# Mutating a minibinder against a bacterial Inovirus Gp2 family protein

The target was an Inovirus Gp2 family protein from bacteria.

Target sequence: MRYITKTNVITMDGKTWWINARKSGVYSAMLKKMIGQLEAMLSHHSKVNVIRFDLKQNVYTEKNTQITTFNRRLFKWLKRHYKLKRIGFIWCREQETAKHQHYHYVLILDGHKVEKAGLIANKVKIIWSEISGSYWLPKNCYYNLKRNDYKETQSAIFRISYLAKARGKSYRPPQTKDYGTSRIKPNTG

Starting binder sequence: MTKEEQAAIIAAEMKKRGFSDQFISDFTYEFREGNLPGNLDQNLAKIRKFGSDKEQLEINARQ

All structures were computer models, and every effect on binding was predicted from them rather than measured.

1. What Leu57→Met produced was essentially unaltered predicted binding. Leu57, in the binder's fourth helix, lay against Lys15 and Tyr150 of the target. Methionine stayed on the tyrosine and let go of the lysine, which suggested that the lysine contact was worth little. The starting binder remained the parent sequence, the reference for the next design.

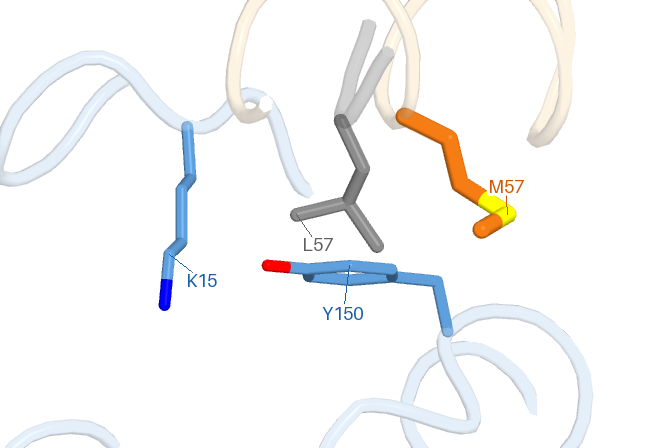
Leu57→Met beside target Lys15 and Tyr150, with the old side chain in gray, the new one in orange and the target's residues in blue. In every panel, a dashed line is a polar contact in that particular model; the description keeps to bonds found in a majority of the models.

2. The computed effect of Asn35→Leu on affinity was severely detrimental. In the parent sequence, this loop asparagine made main-chain hydrogen bonds with the backbone of target Arg22 and Lys23 and rested against Arg22. The leucine design could not be placed reliably on the target and was dropped. Although those bonds did not use the side chain, asparagine may have favored the loop shape that presented them.

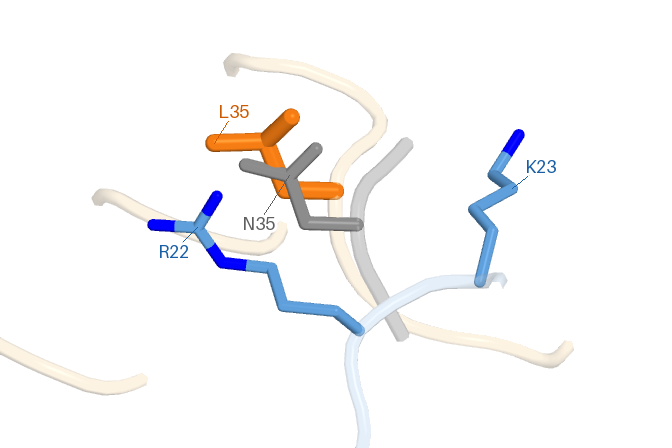
Asn35→Leu, shown with Arg22 and Lys23 of the target.

3. Following Phe19→Ile, predicted affinity fell far below that of the parent sequence. Phe19 reached from a binder loop onto target Trp18, and with isoleucine there no convincing complex emerged. A shorter, β-branched side chain was probably a poor substitute for a flat ring against the indole, so the phenylalanine stayed.

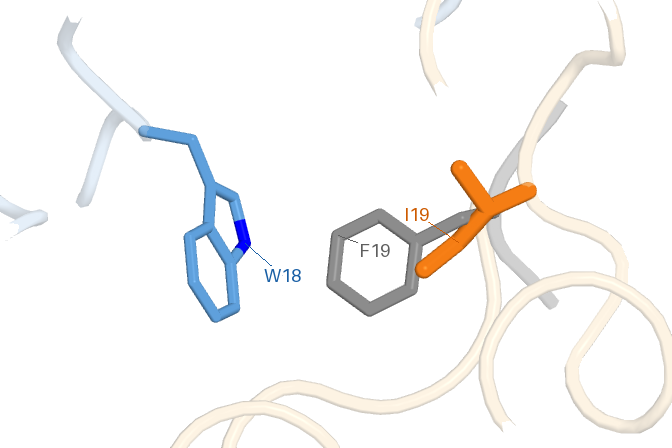
Phe19→Ile next to the target's Trp18.

4. Introducing Asp53→Trp gave no real shift in modelled binding. The aspartate, in helix 4, had leaned on target Tyr150, whereas the much larger tryptophan merely grazed it. An aromatic ring generally pays off when it can bury its surface against something, and this one apparently could not. The mutation was not kept.

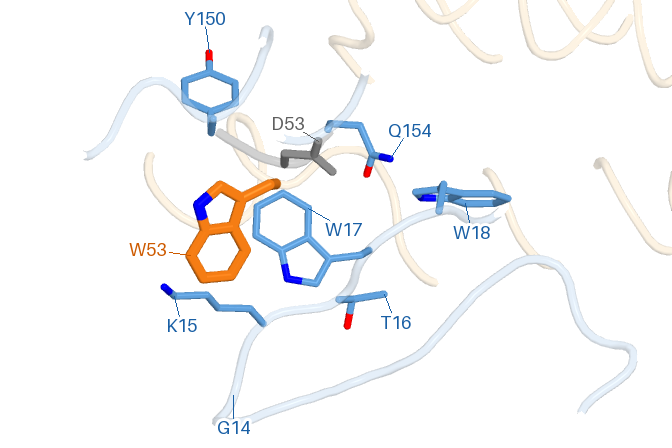
Asp53→Trp among target residues including Thr16, Trp18, Tyr150 and Gln154.

5. With Glu30→Asp engineered in, the binder was predicted to be a looser partner for the target. From helix 2, Glu30 formed a salt bridge with target Arg22 and lay along Asn20 and Phe158. Aspartate preserved the bridge and hydrogen-bonded to Asn20, but gave up the packing. I took this to mean that glutamate's extra methylene mattered even when the charge was conserved. Glu30 was retained.

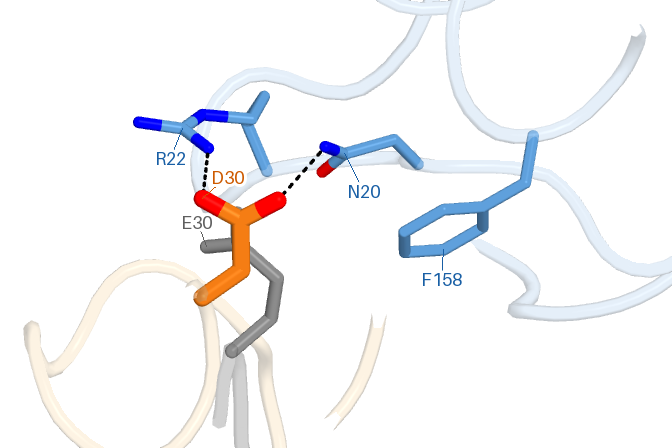
Glu30→Asp with target Asn20, Arg22 and Phe158.

6. The Leu57→Trp design seemed, in the models, to bind about as strongly as the parent sequence, and did not replace it. Like methionine, tryptophan kept the contact with target Tyr150 and lost the one with Lys15. Since such different hydrophobic side chains fared alike, this spot on helix 4 was unlikely to sit in a snug pocket.

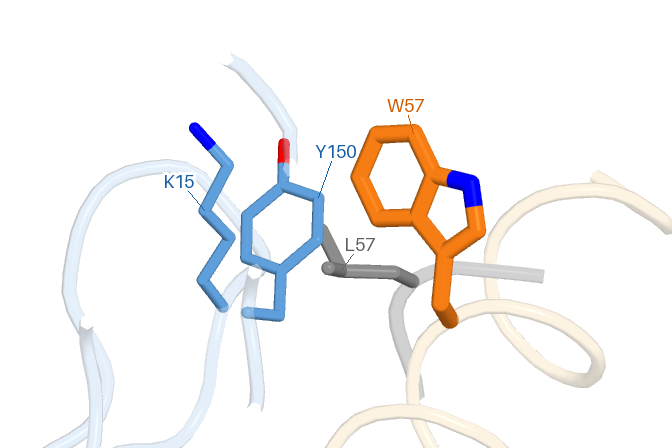
Leu57→Trp alongside Lys15 and Tyr150 of the target.

7. What came of Asn35→Tyr was weaker predicted binding. Tyrosine still rested on target Arg22, but the main-chain bonds to Arg22 and Lys23 were gone. Further along the binder loop, Leu36 left target Asn20, and Pro37 left target Lys6 and Thr7. Binder Phe23 picked up target Ser155 and binder Glu30 gained a hydrogen bond to target Asn20, apparently too little to offset the loosened loop. The design was set aside.

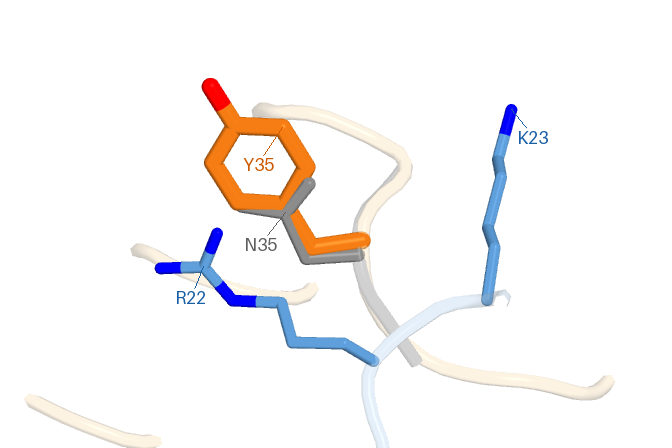
Asn35→Tyr near target Arg22 and Lys23.

8. For Phe23→Ala, the expected effect on affinity was very damaging. The Phe23 ring projected from helix 2 to meet Trp18 on a target strand and Gln154 and Phe158 on a target helix. Cutting it back to a methyl group left no trustworthy binding mode, presumably because the ring had filled the space between those elements. The parent sequence stood.

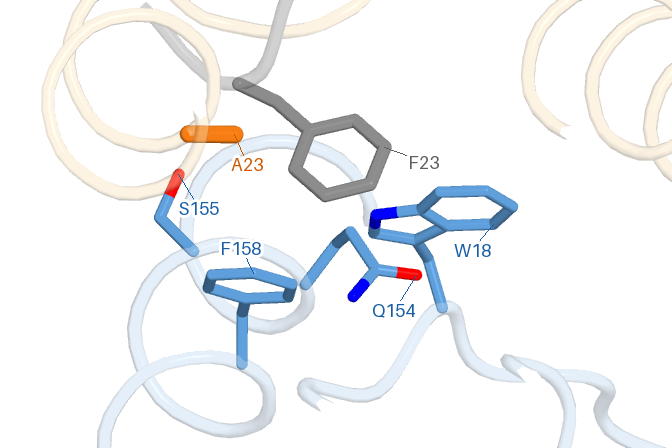
Phe23→Ala amid the target's Trp18, Gln154, Ser155 and Phe158.

9. After Asp26→Asn, computed affinity decreased sharply relative to the parent sequence. Asp26, in helix 2, sat against target Phe158, and the asparagine design found no dependable position on the target. The mutation removed a negative charge while hardly changing size, but the original packing contact did not explain so large a loss. It was not carried forward.

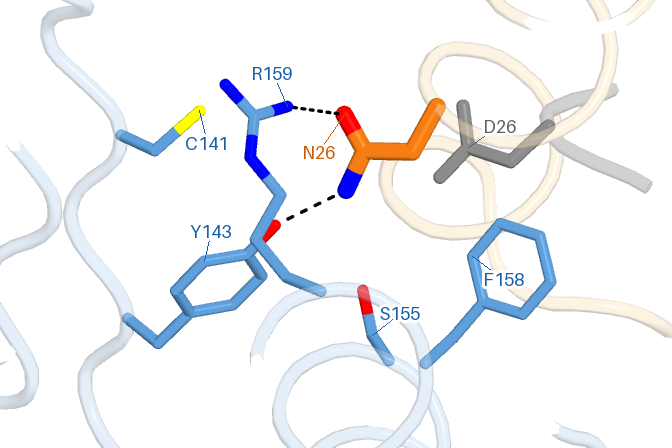
Asp26→Asn with target residues including Tyr143, Ser155, Phe158 and Arg159.

10. Introducing Asn35→Asp brought a steep decline in predicted binding, and this mutation was discarded too. The complex was too uncertain to show what became of the loop's backbone pairing with target Arg22 and Lys23. An acid might look attractive beside these basic residues, but neither complementary charge nor an asparagine-like shape appeared sufficient to replace the neutral amide.

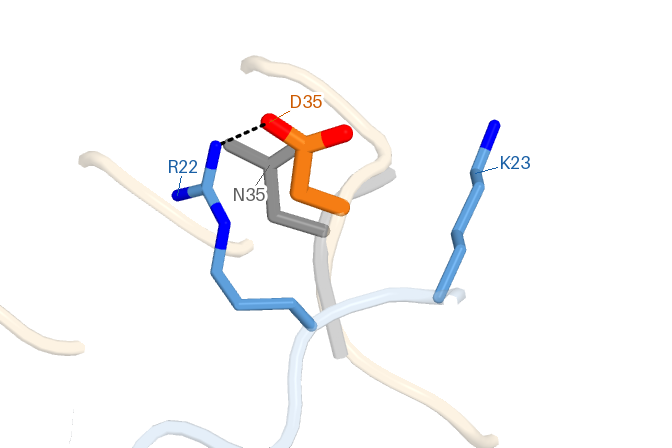
Asn35→Asp beside the target's Arg22 and Lys23.

11. Once Glu30→Leu was built in, the binder became a far looser partner by prediction, with no well-defined placement on the target. Leucine could in principle have offered target Asn20 and Phe158 a packing surface, but it could not pair with Arg22. Taken with the aspartate design, this suggested that the helix 2 position needed both charge and reach, and the glutamate stayed.

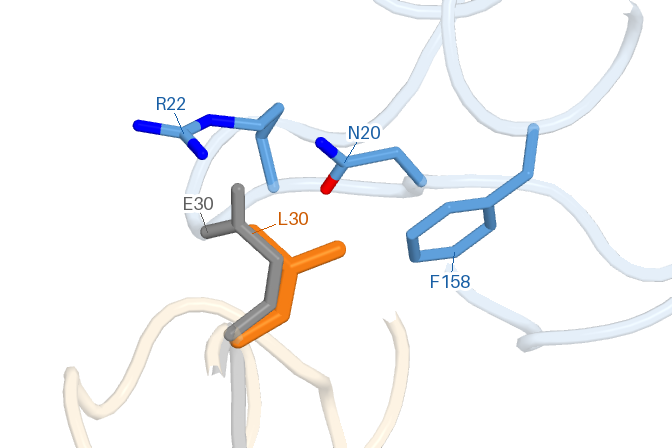
The Glu30→Leu design laid onto the earlier design's pose, with target Asn20, Arg22 and Phe158.

12. The Phe50→Thr design appeared, by computation, to bind more strongly than the parent sequence. Phe50, in the loop before helix 4, had covered target Val9 and Thr16. Threonine gave up Val9, kept Thr16, and both touched and hydrogen-bonded to target Trp18. Elsewhere, binder Phe19, Phe23 and Gln56 gained contacts with target Gln154, Ser155 and Tyr150, respectively, while binder Leu57 left Tyr150. The smaller, polar residue may have let the surfaces settle together. This design became the parent sequence.

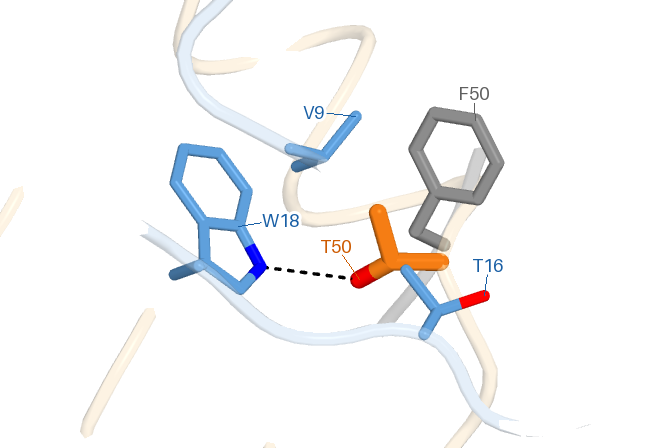
Phe50→Thr with Val9, Thr16 and Trp18 of the target.

13. What Asn35→His yielded was weaker modelled binding than the new parent sequence. Histidine preserved the loop's backbone bonds to target Arg22 and Lys23, still lay against Arg22, and added a hydrogen bond to it. Binder Leu57 also regained target Tyr150. The contacts therefore did not account for the decline, but asparagine had again outperformed its replacement and was kept.

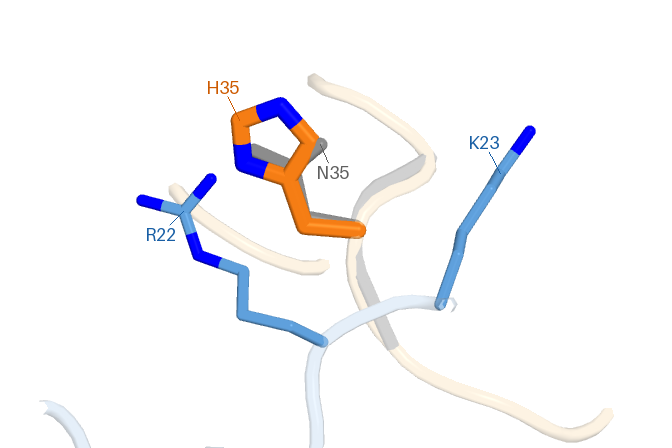
Asn35→His next to target Arg22 and Lys23.

14. The predicted effect of Asp26→Glu on affinity was detrimental. The longer acid stayed on target Phe158 and reached out from helix 2 to form a hydrogen bond with Tyr143 and a salt bridge with Arg159. Meanwhile, binder Phe19 lost target Gln154 and binder Gln56 lost target Tyr150. Polar bonds must repay the cost of shedding water and ordering a flexible side chain, and perhaps these left too little to cover the lost packing. Asp26 remained.

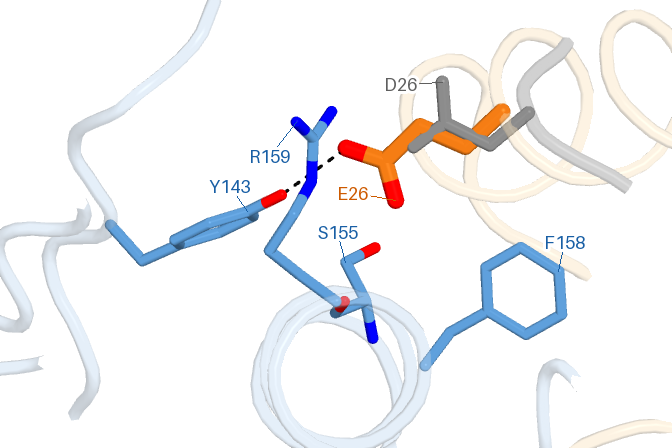
Asp26→Glu among target Tyr143, Ser155, Phe158 and Arg159.

15. Following Met14→Phe, expected affinity increased over that of the parent sequence. Met14, in the binder's first helix, had made no consistent contact with the target, whereas phenylalanine reached target Trp18. Binder Lys46, Leu57 and Ala61 also met target Val9, Lys15 and Asn148, respectively, though binder Gln56 slipped off Tyr150. The new ring plausibly helped the binder's other phenylalanines enclose the indole. The mutation was carried forward with Thr50.

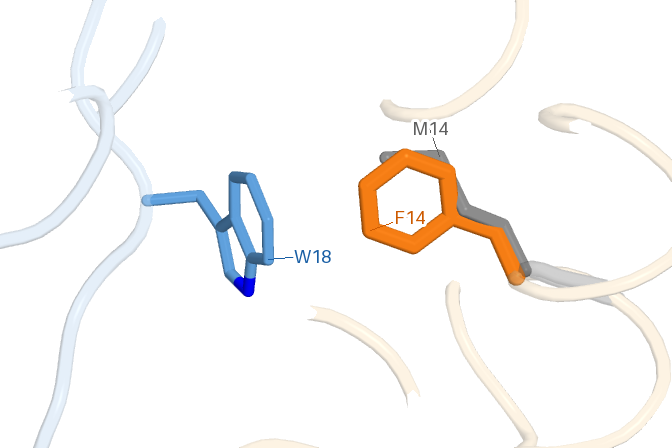
Met14→Phe and the target's Trp18.

16. Introducing Asp53→Val gave an improvement in predicted binding. By this stage Asp53 only brushed target Thr16, while valine settled against Tyr150 and Lys151. Binder Gln56 returned to Tyr150 and hydrogen-bonded to the backbone of target Thr16, and binder Gln63 bonded to that of target Asp13. The recent contacts of binder Leu57 and Ala61 were lost. A compact hydrophobic group seemed to suit this part of helix 4, although tryptophan had been tried in a different background. Val53 joined the parent sequence.

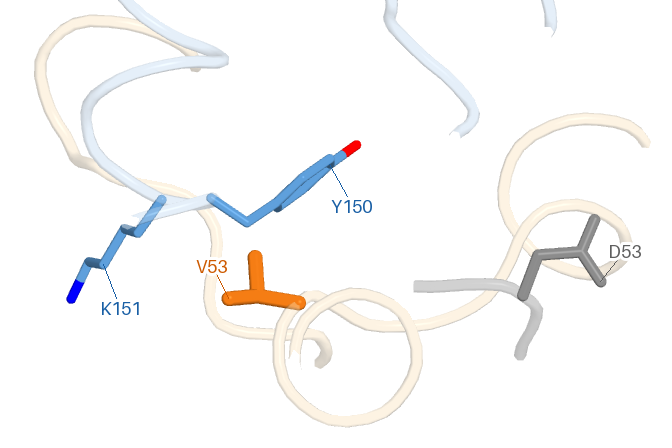
Asp53→Val with target Tyr150 and Lys151, the old binder laid onto the new pose.

17. With Asp26→Ala in place, the binder was predicted to be a practically unchanged partner. Alanine still touched target Phe158, and binder Gln22 gained a contact with target Tyr143. The carboxylate thus looked dispensable, at least in this background, so loss of charge alone was a poor explanation for the asparagine result. The parent sequence kept its aspartate.

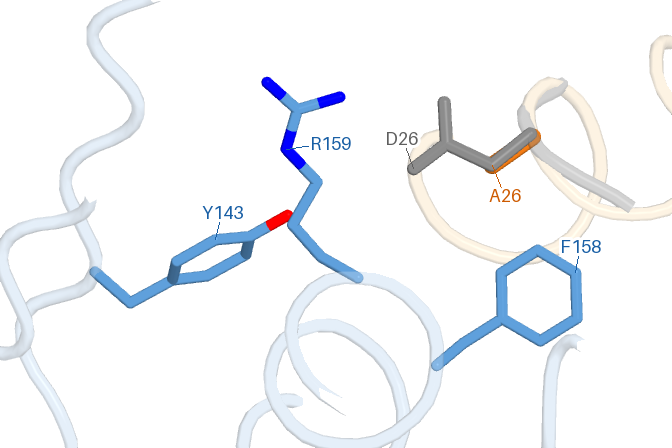
Asp26→Ala near Tyr143, Phe158 and Arg159 of the target.

18. The Gly51→Pro design seemed, as modelled, to bind more strongly than the parent sequence. This loop glycine had no lasting contact with the target, while proline lay against target Thr16. Binder Lys46 gained a hydrogen bond to target Thr7, and binder Gln56 bonded to the backbone of target Gly14 and leaned on Lys15. Binder Pro37, Thr50 and Val53 lost their packing with target Lys6, Trp18 and Lys151, respectively. Besides adding surface, proline may have stiffened the approach to helix 4. The mutation was kept.

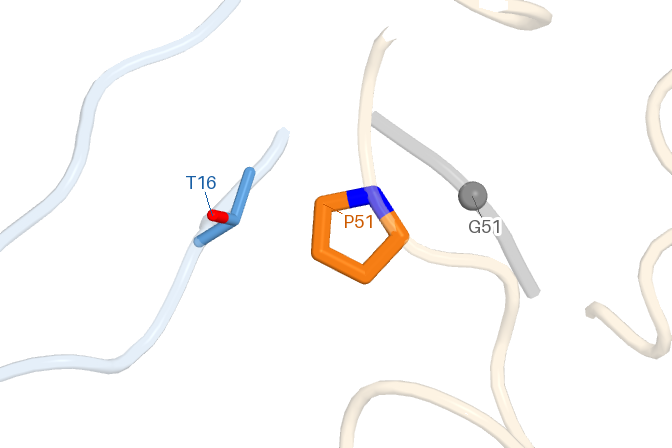
Gly51→Pro beside target Thr16.

The best design combined Met14→Phe, Phe50→Thr, Gly51→Pro and Asp53→Val. Its interface was modelled with confidence, and its predicted binding was far better than that of the starting binder.

Final binder sequence: MTKEEQAAIIAAEFKKRGFSDQFISDFTYEFREGNLPGNLDQNLAKIRKTPSVKEQLEINARQ

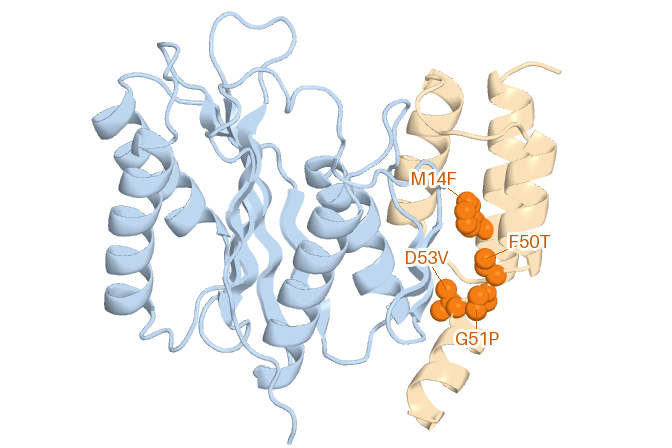
The whole final complex, with the target in pale blue, the binder in pale orange and the side chains that differ from the start as orange spheres.

Against this target, the predictions favored aromatic packing around Trp18 and Phe158. Binder Phe14, Phe19, Phe23 and Phe27 gathered on the tryptophan, joined by Lys46 and Ile47, and Phe23 and Phe27 also covered target Phe158. Adding a ring at binder position 14 helped, whereas removing one at 19 or 23 was very costly. Phe27 was never varied.

Near target Arg22 and Lys23, the models preferred binder Glu30, which supplied both a salt bridge and packing, and Asn35 in the loop that paired with the target backbone. The substitutions to avoid were aspartate or leucine at 30 and leucine, tyrosine, aspartate or histidine at 35. Binder position 26 accepted aspartate or alanine but fared poorly with asparagine or glutamate, despite the extra polar bonds that glutamate made.

Toward target Thr16 and Tyr150, the predictions favored compact binder residues: threonine at 50, proline at 51 and valine at 53. Position 57 was indifferent to the hydrophobic side chains tried. Aromatic bulk offered no predicted advantage on this side of the interface, where phenylalanine at 50 did worse than threonine and tryptophan at 53 or 57 added nothing.